Nanobody substitutions against a bacterial gamma-glutamylcyclotransferase family protein

Target sequence: MKELVFVYGSLRRGQSHHPLLRHAKYLGAHKTEPCYTMFGMGPFPAITDGGSTAIIGEVFAVDGRTLSRLDEFEDCPAEYFRRRIVTPFGKAWVYVYRYAPKAAVIPTGDWCDR

Starting nanobody binder, numbered sequentially along the chain: QVQLQESGGGLVQAGDSLRLSCAASGRTISTFDVGWFRQAPGKEREFVAGISGYSGSTHYADFVKGRFTISRDNVKNTVYLQMNSLKPEDTAVYYCAAKEGKGSIRNSNWYDYWGQGTQVTVSS

Folding the sequences together gives this model.
Amino acid sequence: MKELVFVYGSLRRGQSHHPLLRHAKYLGAHKTEPCYTMFGMGPFPAITDGGSTAIIGEVFAVDGRTLSRLDEFEDCPAEYFRRRIVTPFGKAWVYVYRYAPKAAVIPTGDWCDR
Amino acid sequence: QVQLQESGGGLVQAGDSLRLSCAASGRTISTFDVGWFRQAPGKEREFVAGISGYSGSTHYADFVKGRFTISRDNVKNTVYLQMNSLKPEDTAVYYCAAKEGKGSIRNSNWYDYWGQGTQVTVSS
Repeated sequence: MKELVFVYGSLRRGQSHHPLLRHAKYLGAHKTEPCYTMFGMGPFPAITDGGSTAIIGEVFAVDGRTLSRLDEFEDCPAEYFRRRIVTPFGKAWVYVYRYAPKAAVIPTGDWCDR
Repeated sequence: QVQLQESGGGLVQAGDSLRLSCAASGRTISTFDVGWFRQAPGKEREFVAGISGYSGSTHYADFVKGRFTISRDNVKNTVYLQMNSLKPEDTAVYYCAAKEGKGSIRNSNWYDYWGQGTQVTVSS
């Protein structure tokens, strides 16, 4: 079964952990509704529900093996949970941080323009 | 670069308590995930307990839940493992490890920095 994932941080193209998506099909860029907050957590970001920031990211089609690897990478469900959001490519999973992190806000919502 | 040094291990009797310390130097580790792992002779290294840097959440292996408590002192740049009600099967070398990045707190392959280990021996 193929799933869609929306990635907004170190998994994006050109970013440090993108190789985890090496077998995934890139579908395109997407900007979410402005209902999040993005935090900088050292070498990667996290987003939380609540706030007024639209998140800039990319949508990929992944297989079940890749989705399992992403869950491991995000320490899901312990630190992040995932839920579906609507994108132009279909409903995609997004990883949302479970906690209010002690970290600086990235007001652009764009990890690659932070 | 982070250097980790475990201390507090030793020989104790079943039912005793020990407190392991993991002192970090080189950089502060207040935002790092820190895990305790153990390895008994002939067995694979296994997760014991972990504490998340950004959330402060704590995680425990099923076999130690309720007996051990992980904690963090950011002023001392040190993480502790309080081990109560020790059993002979807890005998192992205990390793402290830290990671700045992503990955499951329970999976040793994600950890970048490792201490040399401290021996805990529990006699019956």

All structures and binding outcomes here are predictions computed from models of the interface, not measurements.

Trial 1. What happens when the starting binder takes Ser52 to Tyr, Tyr54 to Met, Ser55 to Thr and Ser57 to Pro, all in CDR2? Prediction: It binds far more weakly, and the starting design remains the current lead. The original serines hydrogen-bond to target Glu79, while binder Tyr54 rests against target Met41 and Ala103 and bonds to the Gly42 backbone. The variant has no reliable modelled pose. Disrupting this polar network is a plausible cause, but no single substitution can be blamed.

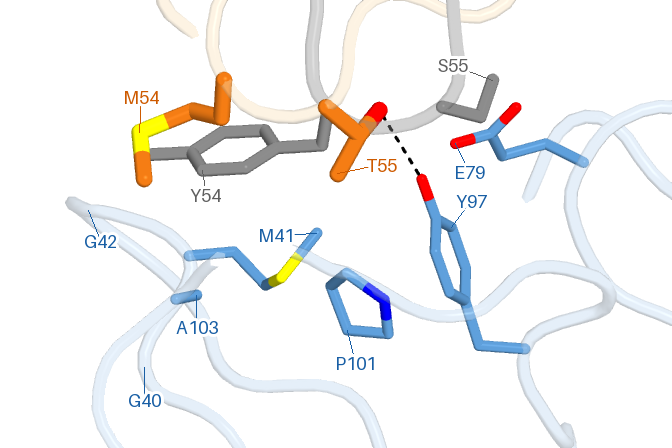
Tyr54 to Met and Ser55 to Thr near target Met41, Gly42, Glu79 and Tyr97, with old side chains gray, new ones orange and target residues blue. These views use one predicted model apiece and draw its polar contacts as dashes; the description keeps to bonds found in a majority of the models.

Trial 2. How does Ser55 to Tyr fare in CDR2? Prediction: The variant binds more tightly and becomes the current lead. The serine bonds to target Glu79 and packs against Tyr97 and Tyr99, whereas the tyrosine keeps only the Tyr99 contact. Elsewhere, binder Ser52 loses its bond to Glu79, and binder Ser104 gains one to target Asp75. The broader ring surface against Tyr99, or the new CDR3 bond, may outweigh the losses.

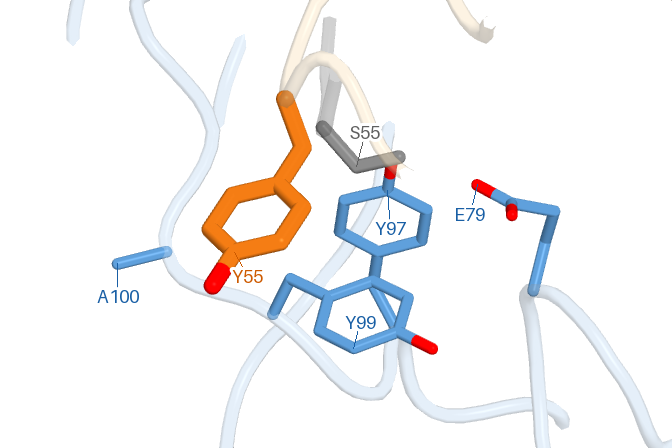
Ser55 to Tyr beside target Glu79, Tyr97 and Tyr99.

Trial 3. What follows from Ser57 to Pro, also in CDR2? Prediction: Binding is much weaker, so the current lead stands. Proline still lies against target Tyr99 and touches Glu79, but it cannot donate the serine's hydrogen bond to that carboxylate. Binder Ser52 regains its Glu79 bond, while binder Tyr55 moves from Tyr99 to target Lys102. The missing hydroxyl and proline's restricted backbone may both contribute.

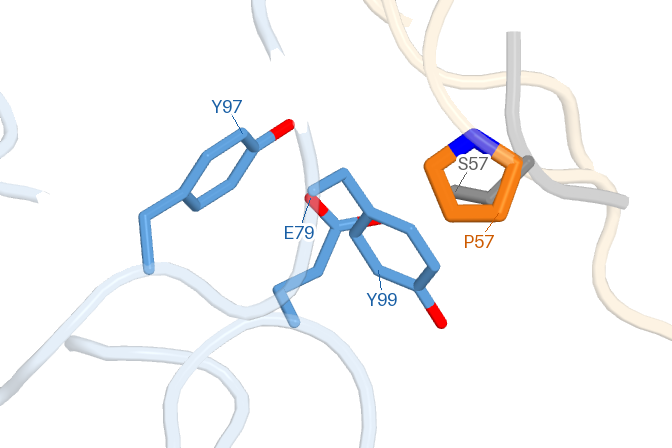
Ser57 to Pro with target Glu79, Tyr97 and Tyr99.

Trial 4. What is the effect of Tyr55 to Asn in CDR2? Prediction: This variant binds far more weakly and is set aside. The ring that lies against target Tyr99 is gone, and the model finds no dependable placement for the binder. Size alone cannot explain this, because the smaller serine is accommodated here. Asparagine's amide may simply fit poorly beside the target's aromatic rings.

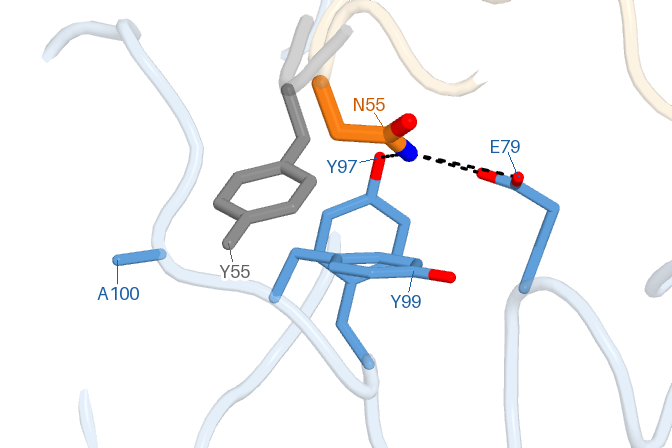
Tyr55 to Asn near target Glu79, Tyr97 and Tyr99.

Trial 5. How does Trp110 to Tyr in CDR3 compare with the current lead? Prediction: It binds about as tightly and is not adopted. Tryptophan hydrogen-bonds to target Glu72 and covers both Glu72 and Phe73, which lie in a helix. Tyrosine retains only the packing against Glu72, and binder Tyr54 loses a backbone bond to target Lys102. Another sizeable aromatic ring seems to be enough, even without the indole's hydrogen bond.

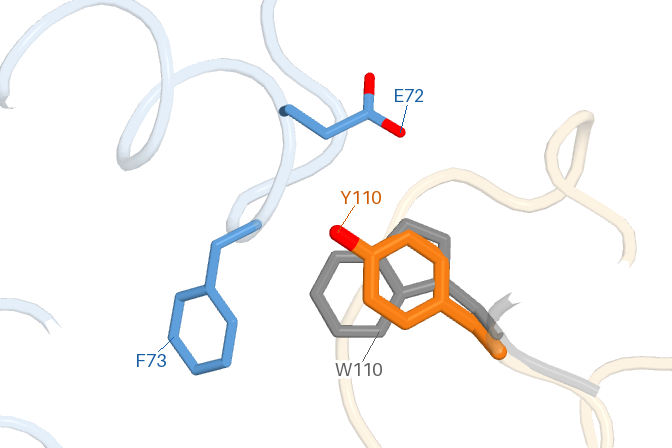
Trp110 to Tyr next to target Glu72 and Phe73.

Trial 6. What does Gly103 to Tyr do in CDR3? Prediction: The design binds more weakly, leaving the current lead in place. The backbone bond to target Phe73 survives, and the new ring packs against Glu72 and Phe73. However, the binder shifts: its Tyr54 leaves target Met41, loses its backbone bonds to Gly42 and Lys102, and settles against Gly42, Pro43 and Phe44. Making room for the ring apparently costs more than the added packing returns.

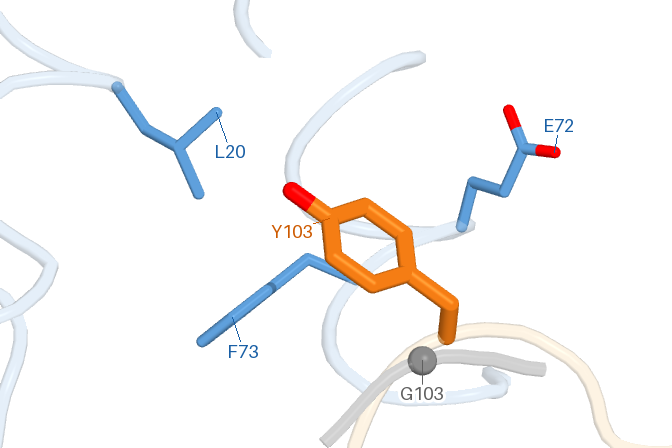
Gly103 to Tyr with target Leu20, Glu72 and Phe73.

Trial 7. What comes of combining Asp33 to Pro in CDR1, Tyr54 to Pro and Tyr55 to Thr in CDR2, and Ser108 to Pro in CDR3? Prediction: Binding is far weaker, and none is kept. Binder Asp33 and Ser108 have no persistent target contacts, but Tyr54 lies along target Met41 and Ala103, and Tyr55 against Tyr99. The variant cannot be placed reliably. Removing the rings while constraining every CDR with proline could spoil the fit in several ways.

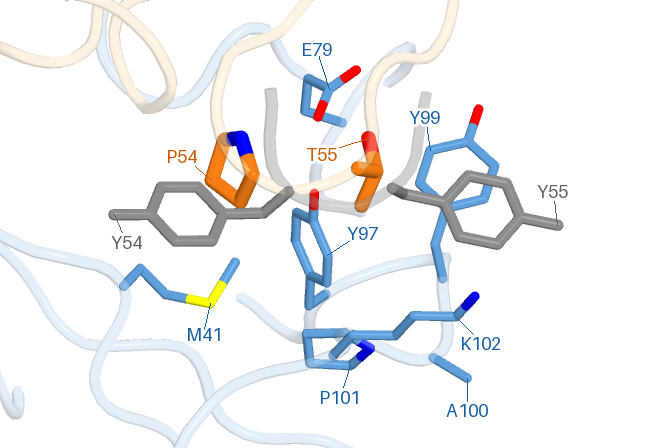
Tyr54 to Pro and Tyr55 to Thr near target Met41, Tyr97, Tyr99 and Lys102.

Trial 8. What about Asp33 to Thr by itself in CDR1? Prediction: The binder holds more tightly, and this becomes the current lead, carrying Thr33 and Tyr55. Neither aspartate nor threonine touches the target consistently, so contacts do not explain the gain. Removing a negative charge might suit a site rich in acidic residues, or threonine might support the neighbouring loops, but both ideas are conjecture.

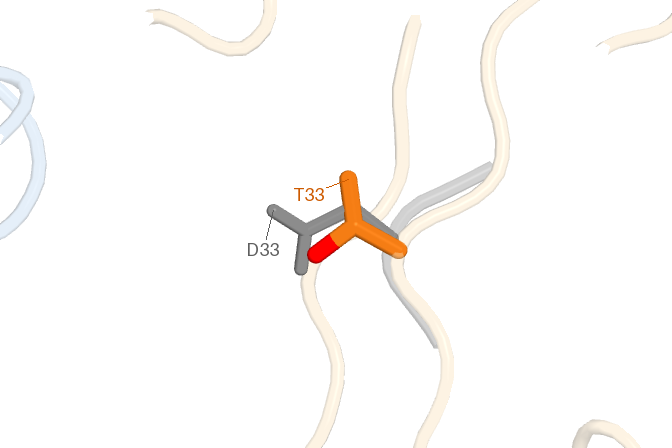
Asp33 to Thr, with no target residue close enough to be drawn.

Trial 9. With Thr33 in place, how does Trp110 to Tyr fare? Prediction: Binding is essentially unchanged, and the current lead keeps tryptophan. As before, tyrosine stays against target Glu72 but gives up the hydrogen bond to it and the contact with Phe73. Binder Tyr54 again loses its backbone bond to target Lys102. The tolerance for tyrosine therefore holds in both backgrounds.

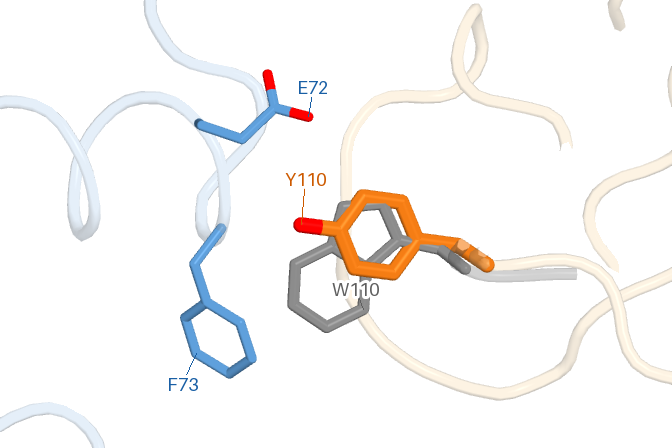
Trp110 to Tyr in the Thr33 background, beside target Glu72 and Phe73.

Trial 10. What results from Thr31 to Asn in CDR1? Prediction: The variant binds about as well as the current lead, which is retained. Neither side chain makes a lasting contact with the target. Exchanging one small, neutral, polar residue for another outside the contact area probably leaves the interface undisturbed.

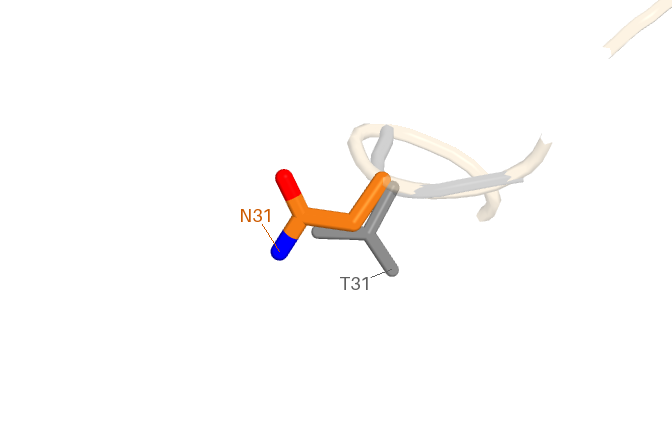
Thr31 to Asn, with no target residue within drawing range.

Trial 11. How does the binder respond to Trp110 to His in CDR3? Prediction: It binds more weakly, and tryptophan stays. Where the indole covers target Glu72 and Phe73, histidine only grazes Glu72. Binder Lys102 gains a hydrogen bond to target Tyr80, while binder Tyr54 loses its backbone bond to target Lys102. That loss also accompanies the tolerated Tyr110, so the likelier cause is that histidine's smaller, more polar ring covers too little of the helix.

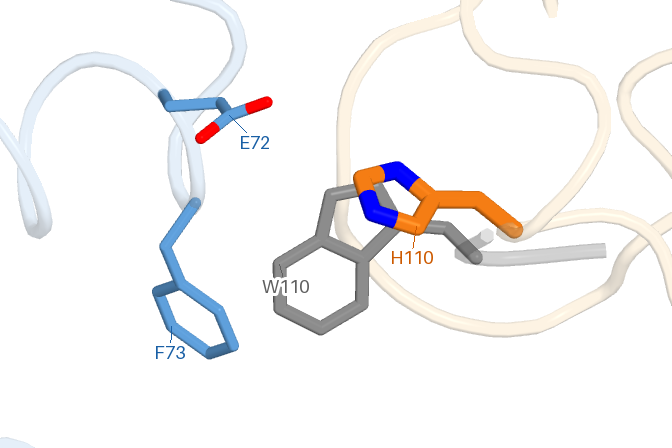
Trp110 to His beside target Glu72 and Phe73.

Trial 12. What happens with Trp110 to Ala? Prediction: Binding becomes much weaker, and the current lead is unchanged. A methyl group can replace neither the indole's packing against target Glu72 and Phe73 nor its hydrogen bond, and no trustworthy pose emerges. Together with tyrosine and histidine, this suggests that ring surface matters here, perhaps also for holding CDR3 in shape.

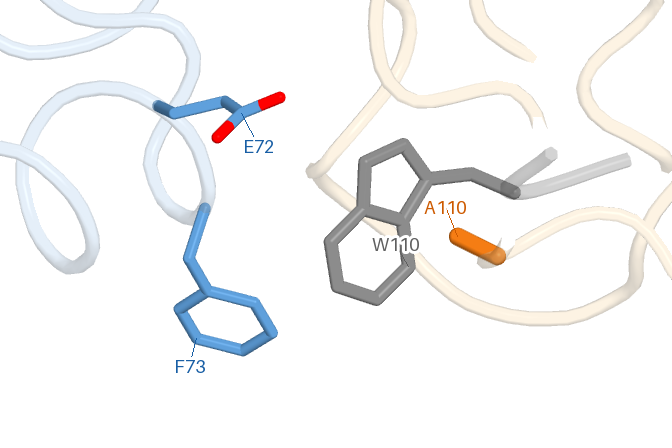
Trp110 to Ala with target Glu72 and Phe73.

Trial 13. And what of Trp110 to Asp? Prediction: This design binds far more weakly and is dropped. Its position on the target is uncertain, so its contacts cannot be read. Aspartate removes the ring and would put a negative charge near target Glu72. Repulsion is plausible, though alanine shows that losing the ring is already enough for a large predicted loss.

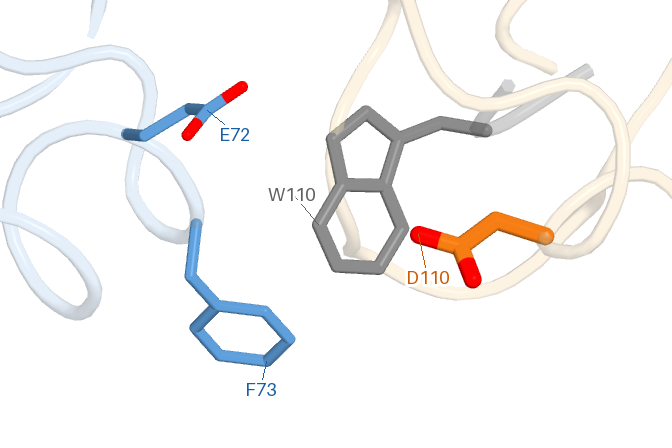
Trp110 to Asp near target Glu72 and Phe73.

Trial 14. What is the joint effect of Ser52 to Ala in CDR2 and Gly101 to Pro, Gly103 to Leu and Ile105 to Thr in CDR3? Prediction: The combination binds much more weakly and is not carried forward. Locally it looks productive: binder Pro101 packs against target Phe44, Leu103 against Phe73, and Thr105 adds a hydrogen bond to Asp75, while Ala52 still brushes Glu79. Yet binder Tyr54 loses its bonds to target Gly42 and Lys102 and its contact with Ala103. This echoes trial 6, although the responsible substitution cannot be isolated.

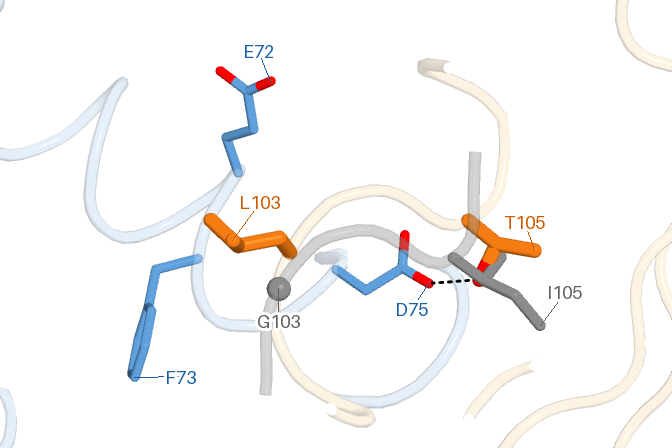
Gly103 to Leu and Ile105 to Thr with target Glu72, Phe73 and Asp75.

Trial 15. How do Tyr54 to Ile, Tyr55 to Met and His59 to Tyr in CDR2 fare alongside Gly103 to Asn in CDR3? Prediction: They give far weaker binding, so the current lead stays. In that design, the binder's tyrosines meet target Met41, Ala103 and Tyr99, His59 touches Ala78 and bonds to Glu79, and Gly103 pairs with the Phe73 backbone. The variant has no credible pose. Disturbing both loops at once may leave too little to orient the binder.

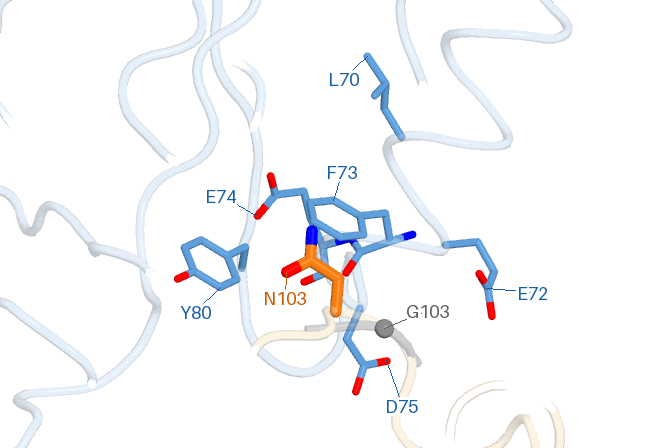
Gly103 to Asn, laid onto the earlier design's pose, near target Glu72, Phe73 and Asp75.

Trial 16. What does Gly101 to Arg bring to CDR3? Prediction: It binds with about the same strength and is not kept. Glycine only skims target Pro43 and Phe44, and arginine just reaches His17 and Phe44, forming no salt bridge. Binder Tyr54 loses its backbone bond to target Lys102. There appears to be room for a long, flexible side chain here, but little for it to grip.

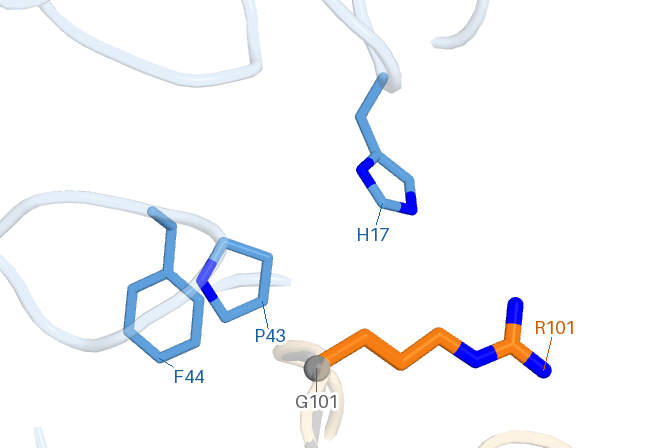
Gly101 to Arg with target His17, Pro43 and Phe44.

Trial 17. What follows from Gly53 to Ser, Tyr54 to Ala and Tyr55 to Ser in CDR2, together with Lys102 to Pro in CDR3? Prediction: The variant binds far more weakly, and the current lead is kept. Binder Lys102 normally lies against target Phe44, Phe73 and Tyr80 and forms a salt bridge with Glu74. The substitutions remove that side chain and both CDR2 tyrosine rings, and the model cannot settle on a pose. Lost packing and a stiffened CDR3 are both possible causes.

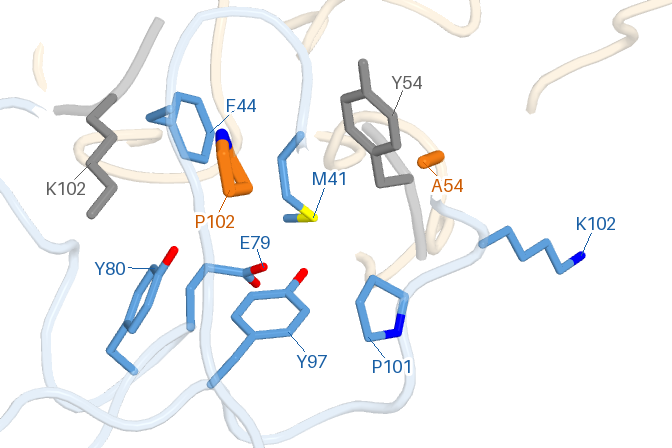
Lys102 to Pro and Tyr54 to Ala, laid onto the earlier design's pose, near target Met41, Phe44 and Tyr80.

Trial 18. What happens with Ser52 to Gly, Tyr55 to Ser and Gly56 to Asp in CDR2, plus Lys102 to Ser in CDR3? Prediction: The design binds more tightly and becomes the current lead, with all four substitutions kept. Binder Ser102 gives up the salt bridge to target Glu74 but hydrogen-bonds to Ser10 and His17, while still touching Phe44 and Phe73. Binder Ser55 bonds to target Tyr97 and packs against Tyr97 and Tyr99; Gly52 and Asp56 make no lasting contacts. The backbone bond to target Phe73 passes from binder Gly103 to Ser104, and binder Ser104 and Asn107 lose their bonds to Glu72. Small hydroxyl side chains may let the loops seat better, but the gain belongs to the set as a whole.

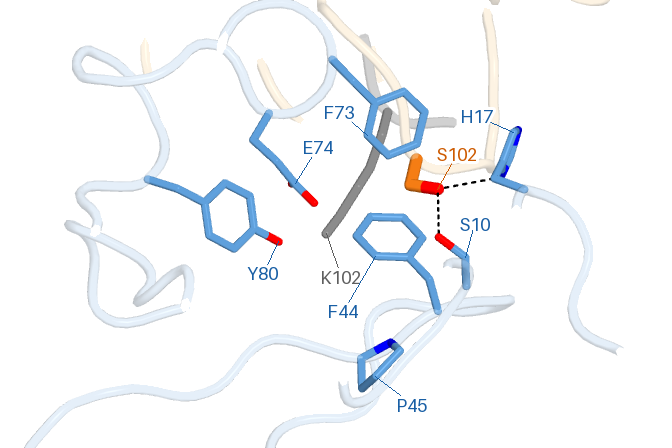
Lys102 to Ser among target Ser10, His17, Phe44, Phe73 and Glu74.

Trial 19. What is the result of Gly53 to Lys and Tyr54 to Ile in CDR2, with Glu100 to Phe and Ser102 to Ala in CDR3? Prediction: Binding is much weaker, and the current lead holds. The substitutions add bulk where binder Gly53 skims target Met41 and Tyr97, replace Glu100 against target Pro43, and remove both the Tyr54 ring and the hydroxyl that bonds to target Ser10 and His17. No reliable pose is found, and any of these changes could contribute.

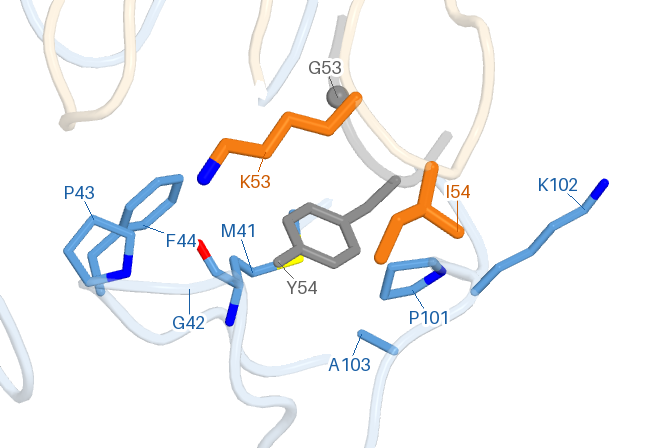
Tyr54 to Ile and Gly53 to Lys, laid onto the earlier design's pose, near target Met41, Gly42, Pro43 and Ala103.

The best design overall comes from trial 18 and is predicted to bind far more tightly than the start, with a confidently modelled interface. It carries Asp33 to Thr, Ser52 to Gly, Gly56 to Asp and Lys102 to Ser, with position 55 back at serine.

Final binder sequence: QVQLQESGGGLVQAGDSLRLSCAASGRTISTFTVGWFRQAPGKEREFVAGIGGYSDSTHYADFVKGRFTISRDNVKNTVYLQMNSLKPEDTAVYYCAAKEGSGSIRNSNWYDYWGQGTQVTVSS

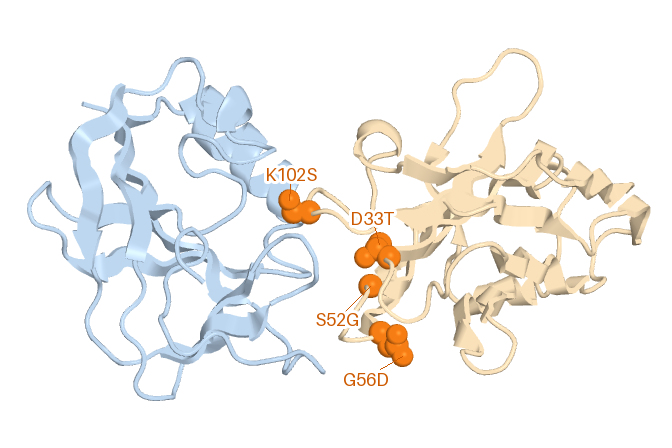
The whole final complex, with the target pale blue, the binder pale orange and side chains that differ from the start shown as orange spheres.

The predictions favor a binder that meets this largely loop-built site with aromatic rings and small hydrogen-bonding side chains. In CDR2, Tyr54 lies against target Met41 and Ala103 and bonds to the Gly42 backbone. Every design replacing it is predicted to bind far more weakly, though it is never changed alone. Binder Ser57 and His59 supply hydrogen bonds to target Glu79, and position 55 meets target Tyr99 with either tyrosine or serine, depending on its neighbours.

In CDR3, the predictions favor a large aromatic residue at 110, with tryptophan finally resting against target His17 and Phe73. Binder Glu100 lies against target Pro43, Ser102 reaches Ser10 and His17 in the best combination, and Ser104 and Ile105 hold the stretch from Phe73 to Asp75, largely through backbone bonds. Away from the contacts, threonine is favored over aspartate at binder position 33.

The predictions argue against proline at binder position 57, asparagine at 55, bulk at 103, and small or acidic residues at 110. They also give little reason to add packing in CDR3 when it pulls binder Tyr54 away from its bond to target Gly42.